Designing a helical minibinder against a spider paraneoplastic antigen Ma-like domain

The site on this target, a paraneoplastic antigen Ma-like C-terminal domain-containing protein from Araneoidea, posed a problem of mixed chemistry. A binder had to cover leucine, valine, alanine and methionine side chains on a helical surface while accommodating the charged and polar groups around them. All structures and binding effects described here were inferred by computation, and none was observed experimentally.

Target sequence: MFSRPTVKSLAFDGQTSWTVFKTQFDVVSSANGWNNRVKASQLVASLRGSAAEVLQGIPCDKLTDLTTIENALEALFGDSNLTHIYRTELKTRRQEPGESLQVLAADVERLMSLAYA

Starting binder sequence: SAKIFKKIFRFLRKIAIFIDRNEEKVEEELERVRKKGGSKEKEKQLERQLKRYDVFKKLFVKILRAPIDLASQ

In silico complex, binder last:
Amino acid sequence: MFSRPTVKSLAFDGQTSWTVFKTQFDVVSSANGWNNRVKASQLVASLRGSAAEVLQGIPCDKLTDLTTIENALEALFGDSNLTHIYRTELKTRRQEPGESLQVLAADVERLMSLAYA
Amino acid sequence: SAKIFKKIFRFLRKIAIFIDRNEEKVEEELERVRKKGGSKEKEKQLERQLKRYDVFKKLFVKILRAPIDLASQ
């Protein structure tokens, strides 16, 4: 007798696309029929490295709230938020003490490319 | 367009490299004059030149800000 098929959750380390991971996670969660509390547990279990550090900023009573966890991850790793982060960095970039003009100008050029790709 | 701003920043980067390179040459010459214990007049001339580079670098930083602010609109 075969039990209901289960699709294993994926790992997210913050080094790859959050949008791609979230899409794959949604497929896995739908295939497994998880409710939001189970999705939250499984999402937390999928986090590695810098992505898992997001949990440190979430109140303990919210660590089982799927929307809270997803919002925190989207805020840090979302593709549209990465563009916003680079635009903010570009706007606030100032010369550091001891920093040469060429290092400053190169970083501005890099940030421009990332902010307005 | 983003293409125009990318060209502007590439040009400004080349100017920044030129400014830094020429300031470095003045710093190196000042170090040589100080080590020889030679002309105090030449030493003061080079020190004045470095102060002018400080002013020019501050102006360059302000020039760099303008296209950043325009790109943000």
């Amino acid at each position: 007798m075969f039990s209901r098929p289960t699709v294993k959750s994926l790992a997210f380390d913050g080094q790859t696309s959050w949008t791609v991971f979230k899409t794959q996670f949604d497929v896995v969660s739908s295939a497994n029929g998880w409710n939001n509390r189970v999705k939250a547990s499984q999402l937390v279990a999928s986090l590695r490295g810098s992505a898992a550090e997001v949990l440190q900023g979430i109140p303990c009573d919210k660590l089982t709230d799927l929307t809270t966890i997803e919002n925190a991850l989207e805020a840090l790793f979302g593709d549209s938020n990465l563009t916003h982060i680079y635009r903010t960095e570009l706007k606030t970039r100032r010369q550091e003490p001891g920093e040469s003009l060429q290092v400053l100008a190169a970083d501005v050029e890099r940030l421009m490319s990332l902010a307005y790709a | 367009s983003a293409k125009i701003f990318k060209k502007i920043f590439r040009f400004l980067r080349k100017i920044a490299i030129f400014i830094d390179r020429n300031e470095e040459k003045v710093e190196e010459e000042l170090e040589r004059v100080r080590k020889k214990g030679g002309s105090k007049e030449k030493e003061k001339q080079l020190e004045r030149q470095l102060k002018r580079y400080d002013v020019f670098k501050k102006l360059f930083v302000k020039i760099l800000r303008a296209p950043i602010d325009l790109a943000s609109q």

The 73-residue binder laid two helices across the site. From the first, Phe9 rested on target Val108, Glu109 and Met112, and Asp20 hydrogen-bonded to the backbone of target Leu101 and Gln102. From the second, Leu64 and Ile68 covered target Leu104, Val108 and Leu90 between them. Every residue numbered 87 or higher below belongs to the target. Each variant was made from, and compared with, the best design so far.

If Lys57Arg were made in the starting design, binding would probably be about unchanged. Both side chains lay against target Leu101 from the second helix, presumably using their similar hydrocarbon stems. Elsewhere, binder Phe60 gained contact with Ala105 and binder Ala71 stopped packing against Tyr116. The edit was not kept.

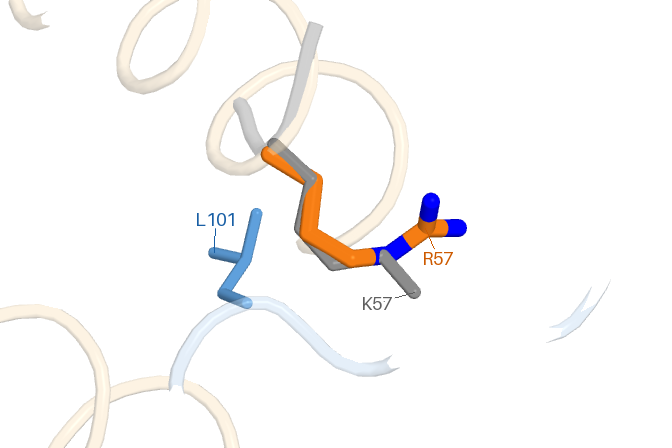
Lys57Arg beside target Leu101, with the old side chain gray, the new one orange and target residues blue. These views use one predicted model apiece and draw its polar contacts as dashes; the text counts only contacts that most of the models share.

Per the model, Arg13Leu probably left recognition of the target intact. This first-helix arginine had touched Ala105 and Ala106 and formed a salt bridge with Glu109. Leucine kept both alanine contacts and added Gln102, but gave up the bridge. Either the bridge was worth little or the new packing offset its loss. Arg13 stayed.

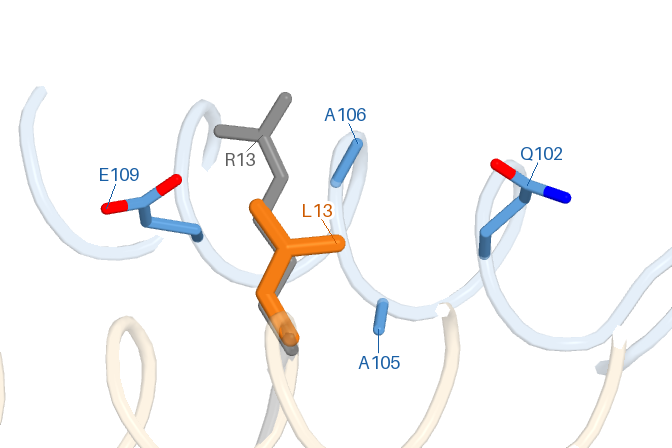
Arg13Leu with target Gln102, Ala105, Ala106 and Glu109.

The double mutant Asp20Ala/Arg65Lys had greatly diminished predicted binding and was dropped. No reliable bound arrangement emerged, so only the old contacts could guide interpretation. Alanine could not reproduce the hydrogen bonds from Asp20 to the target backbone. Lysine kept the charge of Arg65 but lacked the branched guanidinium group, which may have been needed for its bonds to the backbone of Lys91 and Arg93. Either loss could have been responsible.

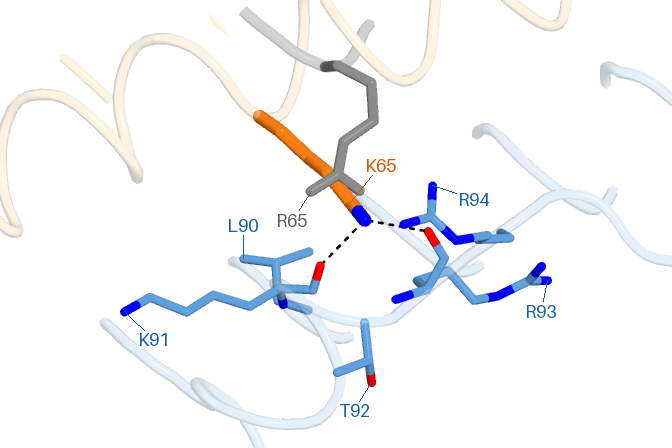
Arg65Lys with target Leu90, Lys91, Thr92, Arg93 and Arg94.

For modelled binding, Leu12Met/Leu64Phe was harmful, and the pair was discarded. Leu12, on the first helix, had only grazed Ala105, and methionine made no lasting contact. Phe64 kept the contacts with Leu104 and Val108 and added Ala105, while binder Arg65 gained packing on Arg94 and binder Phe9 lost Glu109. The ring may have crowded the interface, although the methionine could also have contributed.

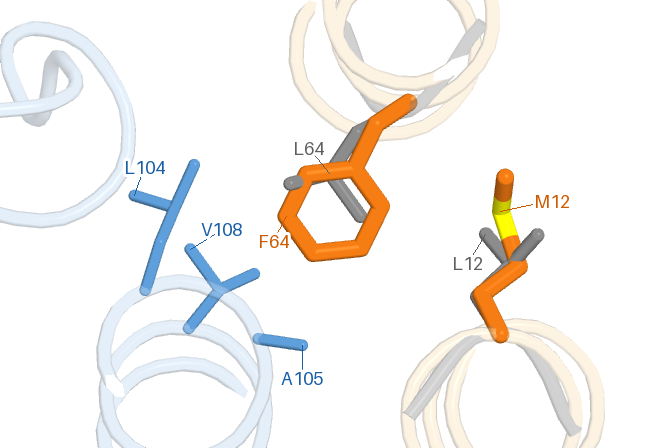
Leu12Met/Leu64Phe with target Leu104, Ala105 and Val108.

The Leu64Trp variant was predicted to bind far worse and was rejected. Where leucine had fitted against Leu104 and Val108, tryptophan gave no dependable complex. Since this edit came alone, it suggested more directly that the middle of the interface had too little room for a large ring.

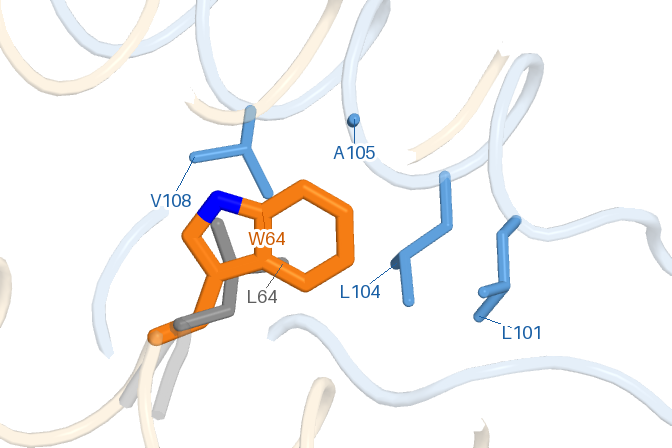
Leu64Trp, overlaid on the earlier design's pose, with target Leu101, Leu104, Ala105 and Val108.

Had Leu64Ile been adopted, binding would probably have stayed much the same. Isoleucine retained Val108 and traded Leu104 for Ala105, while binder Phe60 reached Ala105 and binder Arg65 packed against Arg94. Together, the substitutions at this position suggested that size mattered more than the exact branching. Leucine remained.

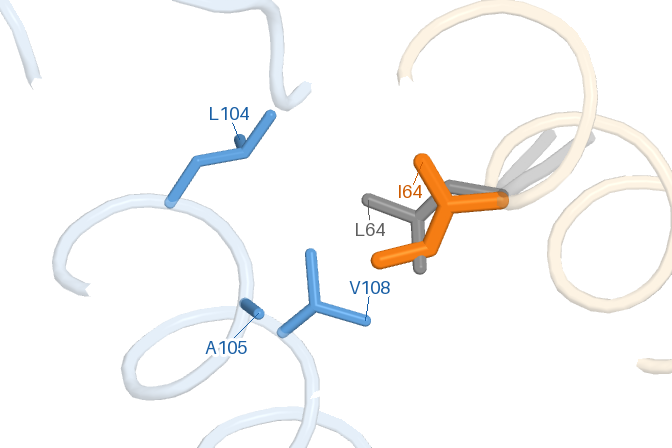
Leu64Ile with target Leu104, Ala105 and Val108.

According to the model, Ile17Ala/Arg65Met probably impaired recognition, so neither edit was retained. On the first helix, alanine still touched Gln102 as isoleucine had. Met65 lay against Leu104 and Val108, giving up the arginine's backbone hydrogen bonds along with its proximity to the like charge of Arg94. Some packing was gained elsewhere, though binder Ala71 lost Met112. The hydrogen bonds may have been worth more than relief from repulsion, but the smaller residue at 17 could have shared the blame.

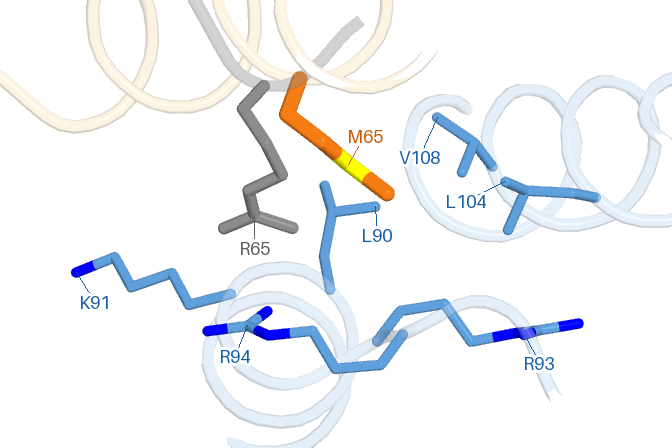
Arg65Met with target Leu90, Lys91, Arg93, Arg94, Leu104 and Val108.

The Ser72Leu mutant showed enhanced computed binding and became the best design so far. At the end of the second helix, serine had touched only Lys91. Leucine reached Arg87 and Leu90 as well, and binder Arg65 gained a hydrogen bond to the Leu90 backbone. Arginine and lysine carry hydrocarbon stems beneath their charges, so together with Leu90 they plausibly offered a nonpolar patch that serine had been too small to cover.

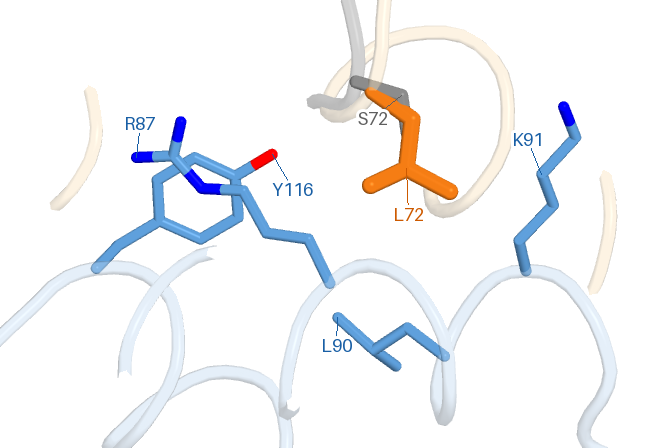
Ser72Leu with target Arg87, Leu90, Lys91 and Tyr116.

For binding by this new design, Ile17Asn/Leu72Gly was predicted to be detrimental, and it was set aside. Glycine lost the leucine's packing and only brushed Lys91 and Tyr116. Asn17 still touched Gln102, but binder Asp20 lost both its hydrogen bond and its packing with that residue. Both ends of the interface had changed, so the cost could not be assigned to one edit.

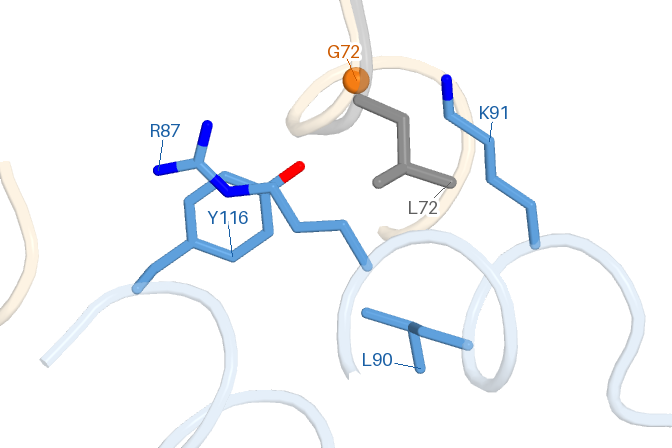
Leu72Gly with target Arg87, Leu90, Lys91 and Tyr116.

The Arg10Tyr/Lys57Leu variant probably bound much more weakly and was abandoned. Arg10, on the first helix, had scarcely reached Glu109, and Lys57 had lain against Leu101. No trustworthy complex was obtained, and those modest contacts did not explain so large a drop. Each edit removed a positive charge, but the role of charge was not isolated.

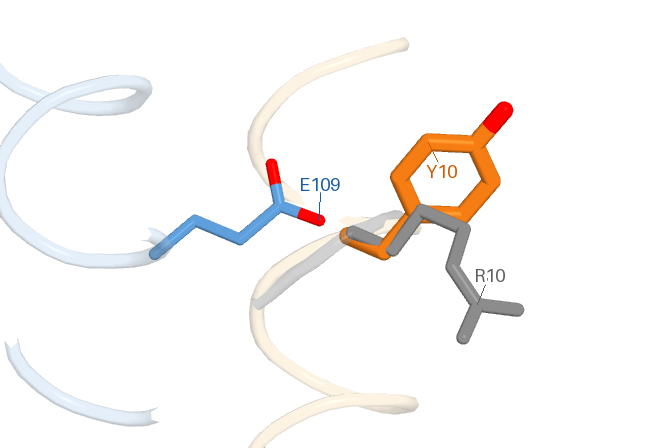
Arg10Tyr, overlaid on the earlier design's pose, with target Glu109.

If Ile17Arg were introduced, binding would probably be unaffected. Arginine packed against Gln102 just as isoleucine had, suggesting that a long polar side chain could serve as well as a branched nonpolar one at this edge. Ile17 was left in place.

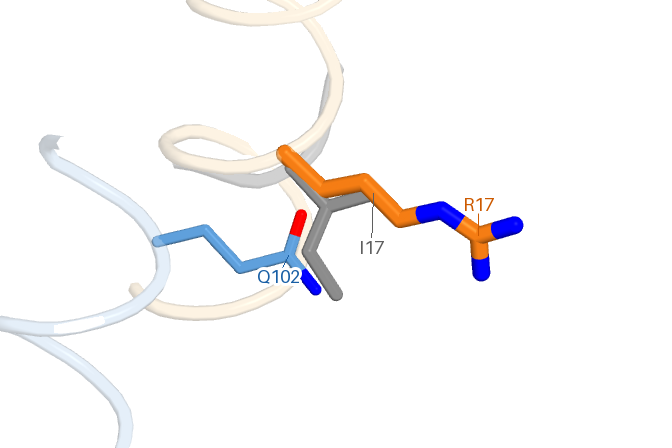
Ile17Arg beside target Gln102.

In the model, Ile19Pro/Leu72His severely impaired recognition, and the variant went no further. It had no convincing bound position. Proline replaced a Leu101 contact and, lacking a backbone amide hydrogen, may have distorted the first helix just before Asp20. Histidine put a polar ring where leucine had covered Arg87, Leu90 and Lys91. The two effects could not be separated.

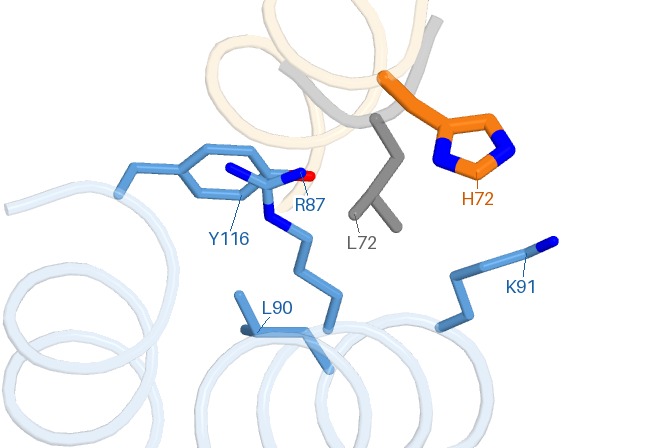
Leu72His with target Arg87, Leu90, Lys91 and Tyr116.

The double mutant Lys6Arg/Ala71Leu had enhanced predicted binding, and both edits joined Leu72 in the best design so far. On the first helix, Lys6 had packed against Tyr116 and hydrogen-bonded to its backbone. Arginine kept the bond but packed against Met112, which binder Phe5 ceased to touch. On the second helix, Leu71 preserved the alanine's contacts with Met112 and Tyr116, including its backbone hydrogen bond to the latter. The larger side chains may have covered this nonpolar corner more fully, though neither edit was tested alone.

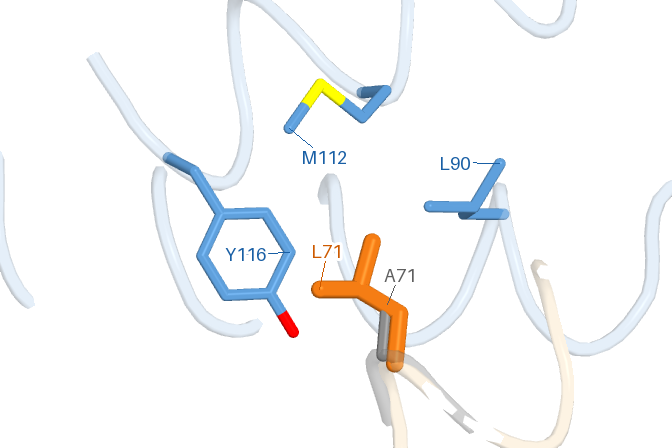
Ala71Leu with target Leu90, Met112 and Tyr116.

For computed binding, Ala2Leu was inconsequential and was not adopted. Alanine, at the start of the first helix, had been only marginally in reach of Met112 and Tyr116, whereas leucine settled against Tyr116. A contact so near the binder's terminus may have been too exposed to add much.

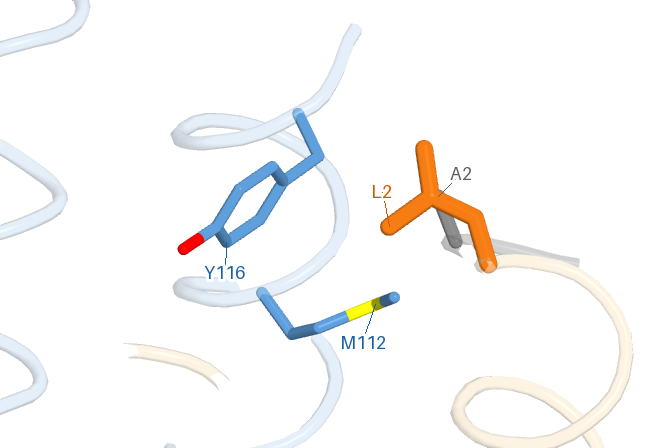
Ala2Leu with target Met112 and Tyr116.

The Arg10Lys variant probably bound about equally well. Both side chains were positive and both only skimmed Glu109, so little changed at the interface. Arg10 was retained.

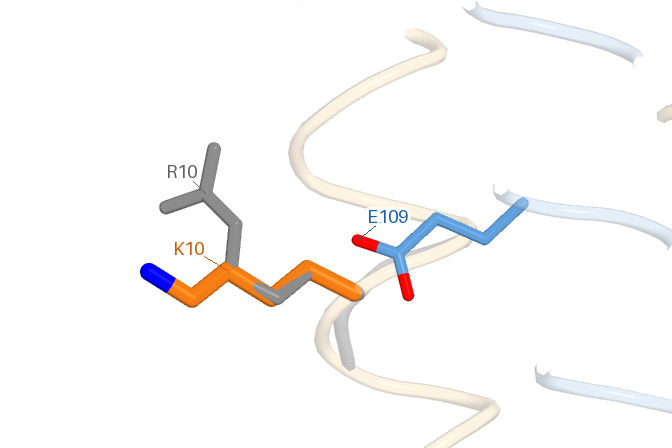
Arg10Lys near target Glu109.

With Val61Asn, binding would probably be essentially unaltered. This second-helix valine had made glancing contact with Gln95, Leu101 and Leu104. Asparagine hydrogen-bonded to Gln95, while binder Phe60 gained Ala105 and binder Arg65 lost its packing on Arg94. The new bond may merely have repaid the cost of stripping water from two amides. Valine stayed.

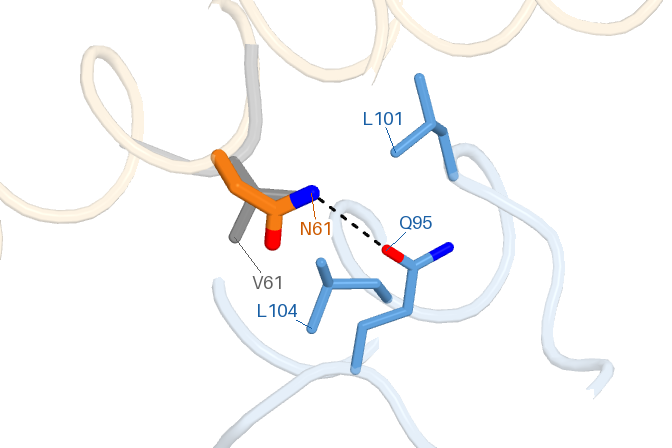
Val61Asn with target Gln95, Leu101 and Leu104.

Per the model, Arg13Ala probably preserved recognition, and it was not carried forward. Alanine kept only Ala105, losing Ala106 and the salt bridge to Glu109. With no new packing to compensate, this result suggested that the bridge had contributed little, as Arg13Leu had also allowed.

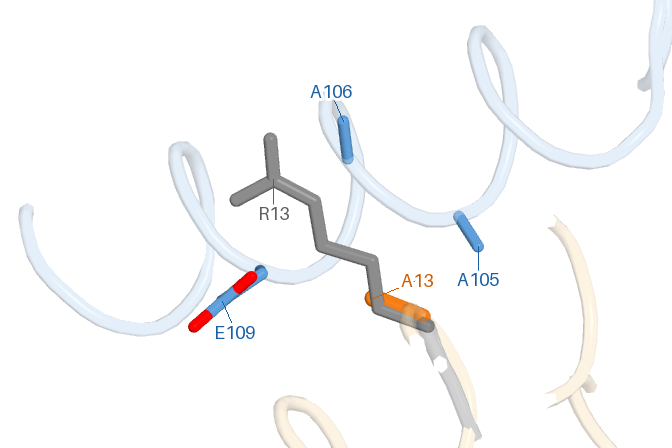
Arg13Ala with target Ala105, Ala106 and Glu109.

The best design overall carried Lys6Arg/Ala71Leu/Ser72Leu. It was predicted to bind better than the starting design, and its interface was modelled with confidence.

Final binder sequence: SAKIFRKIFRFLRKIAIFIDRNEEKVEEELERVRKKGGSKEKEKQLERQLKRYDVFKKLFVKILRAPIDLLLQ

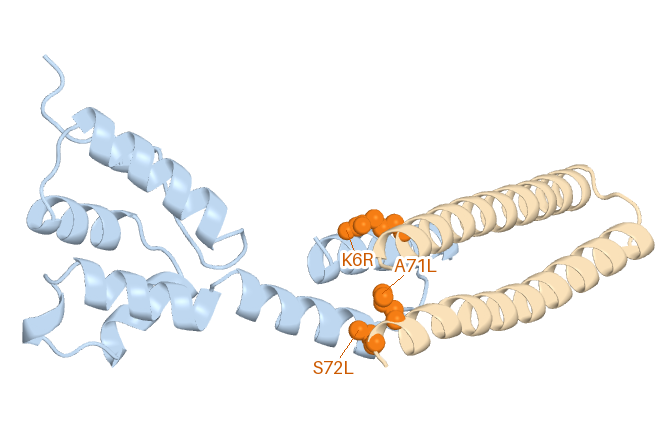
The whole final complex, with the target pale blue, the binder pale orange and the side chains that differ from the start as orange spheres.

The predictions favored nonpolar coverage from the end of the binder's second helix. Leucine at 72 over target Arg87, Leu90 and Lys91 was the clearest gain, and leucine at 71 together with arginine at 6 suited Met112 and Tyr116. In the middle, they favored leucine or isoleucine at 64 and argued against large rings there. Binder Phe9 and Ile68 flanked it on Val108, while Ala16 and Phe60 lay on Leu101, though none of these four was varied.

They also favored retaining binder Asp20 and Arg65 for their hydrogen bonds to the target backbone, with the caveat that each was changed only in a pair. The same caveat applied to avoiding proline at 19, glycine or histidine at 72, and tyrosine at 10 with leucine at 57. Position 13 tolerated leucine or alanine, 17 accepted arginine, and 10 and 57 each accepted either lysine or arginine. Extra contacts from positions 2 and 61 brought no predicted benefit.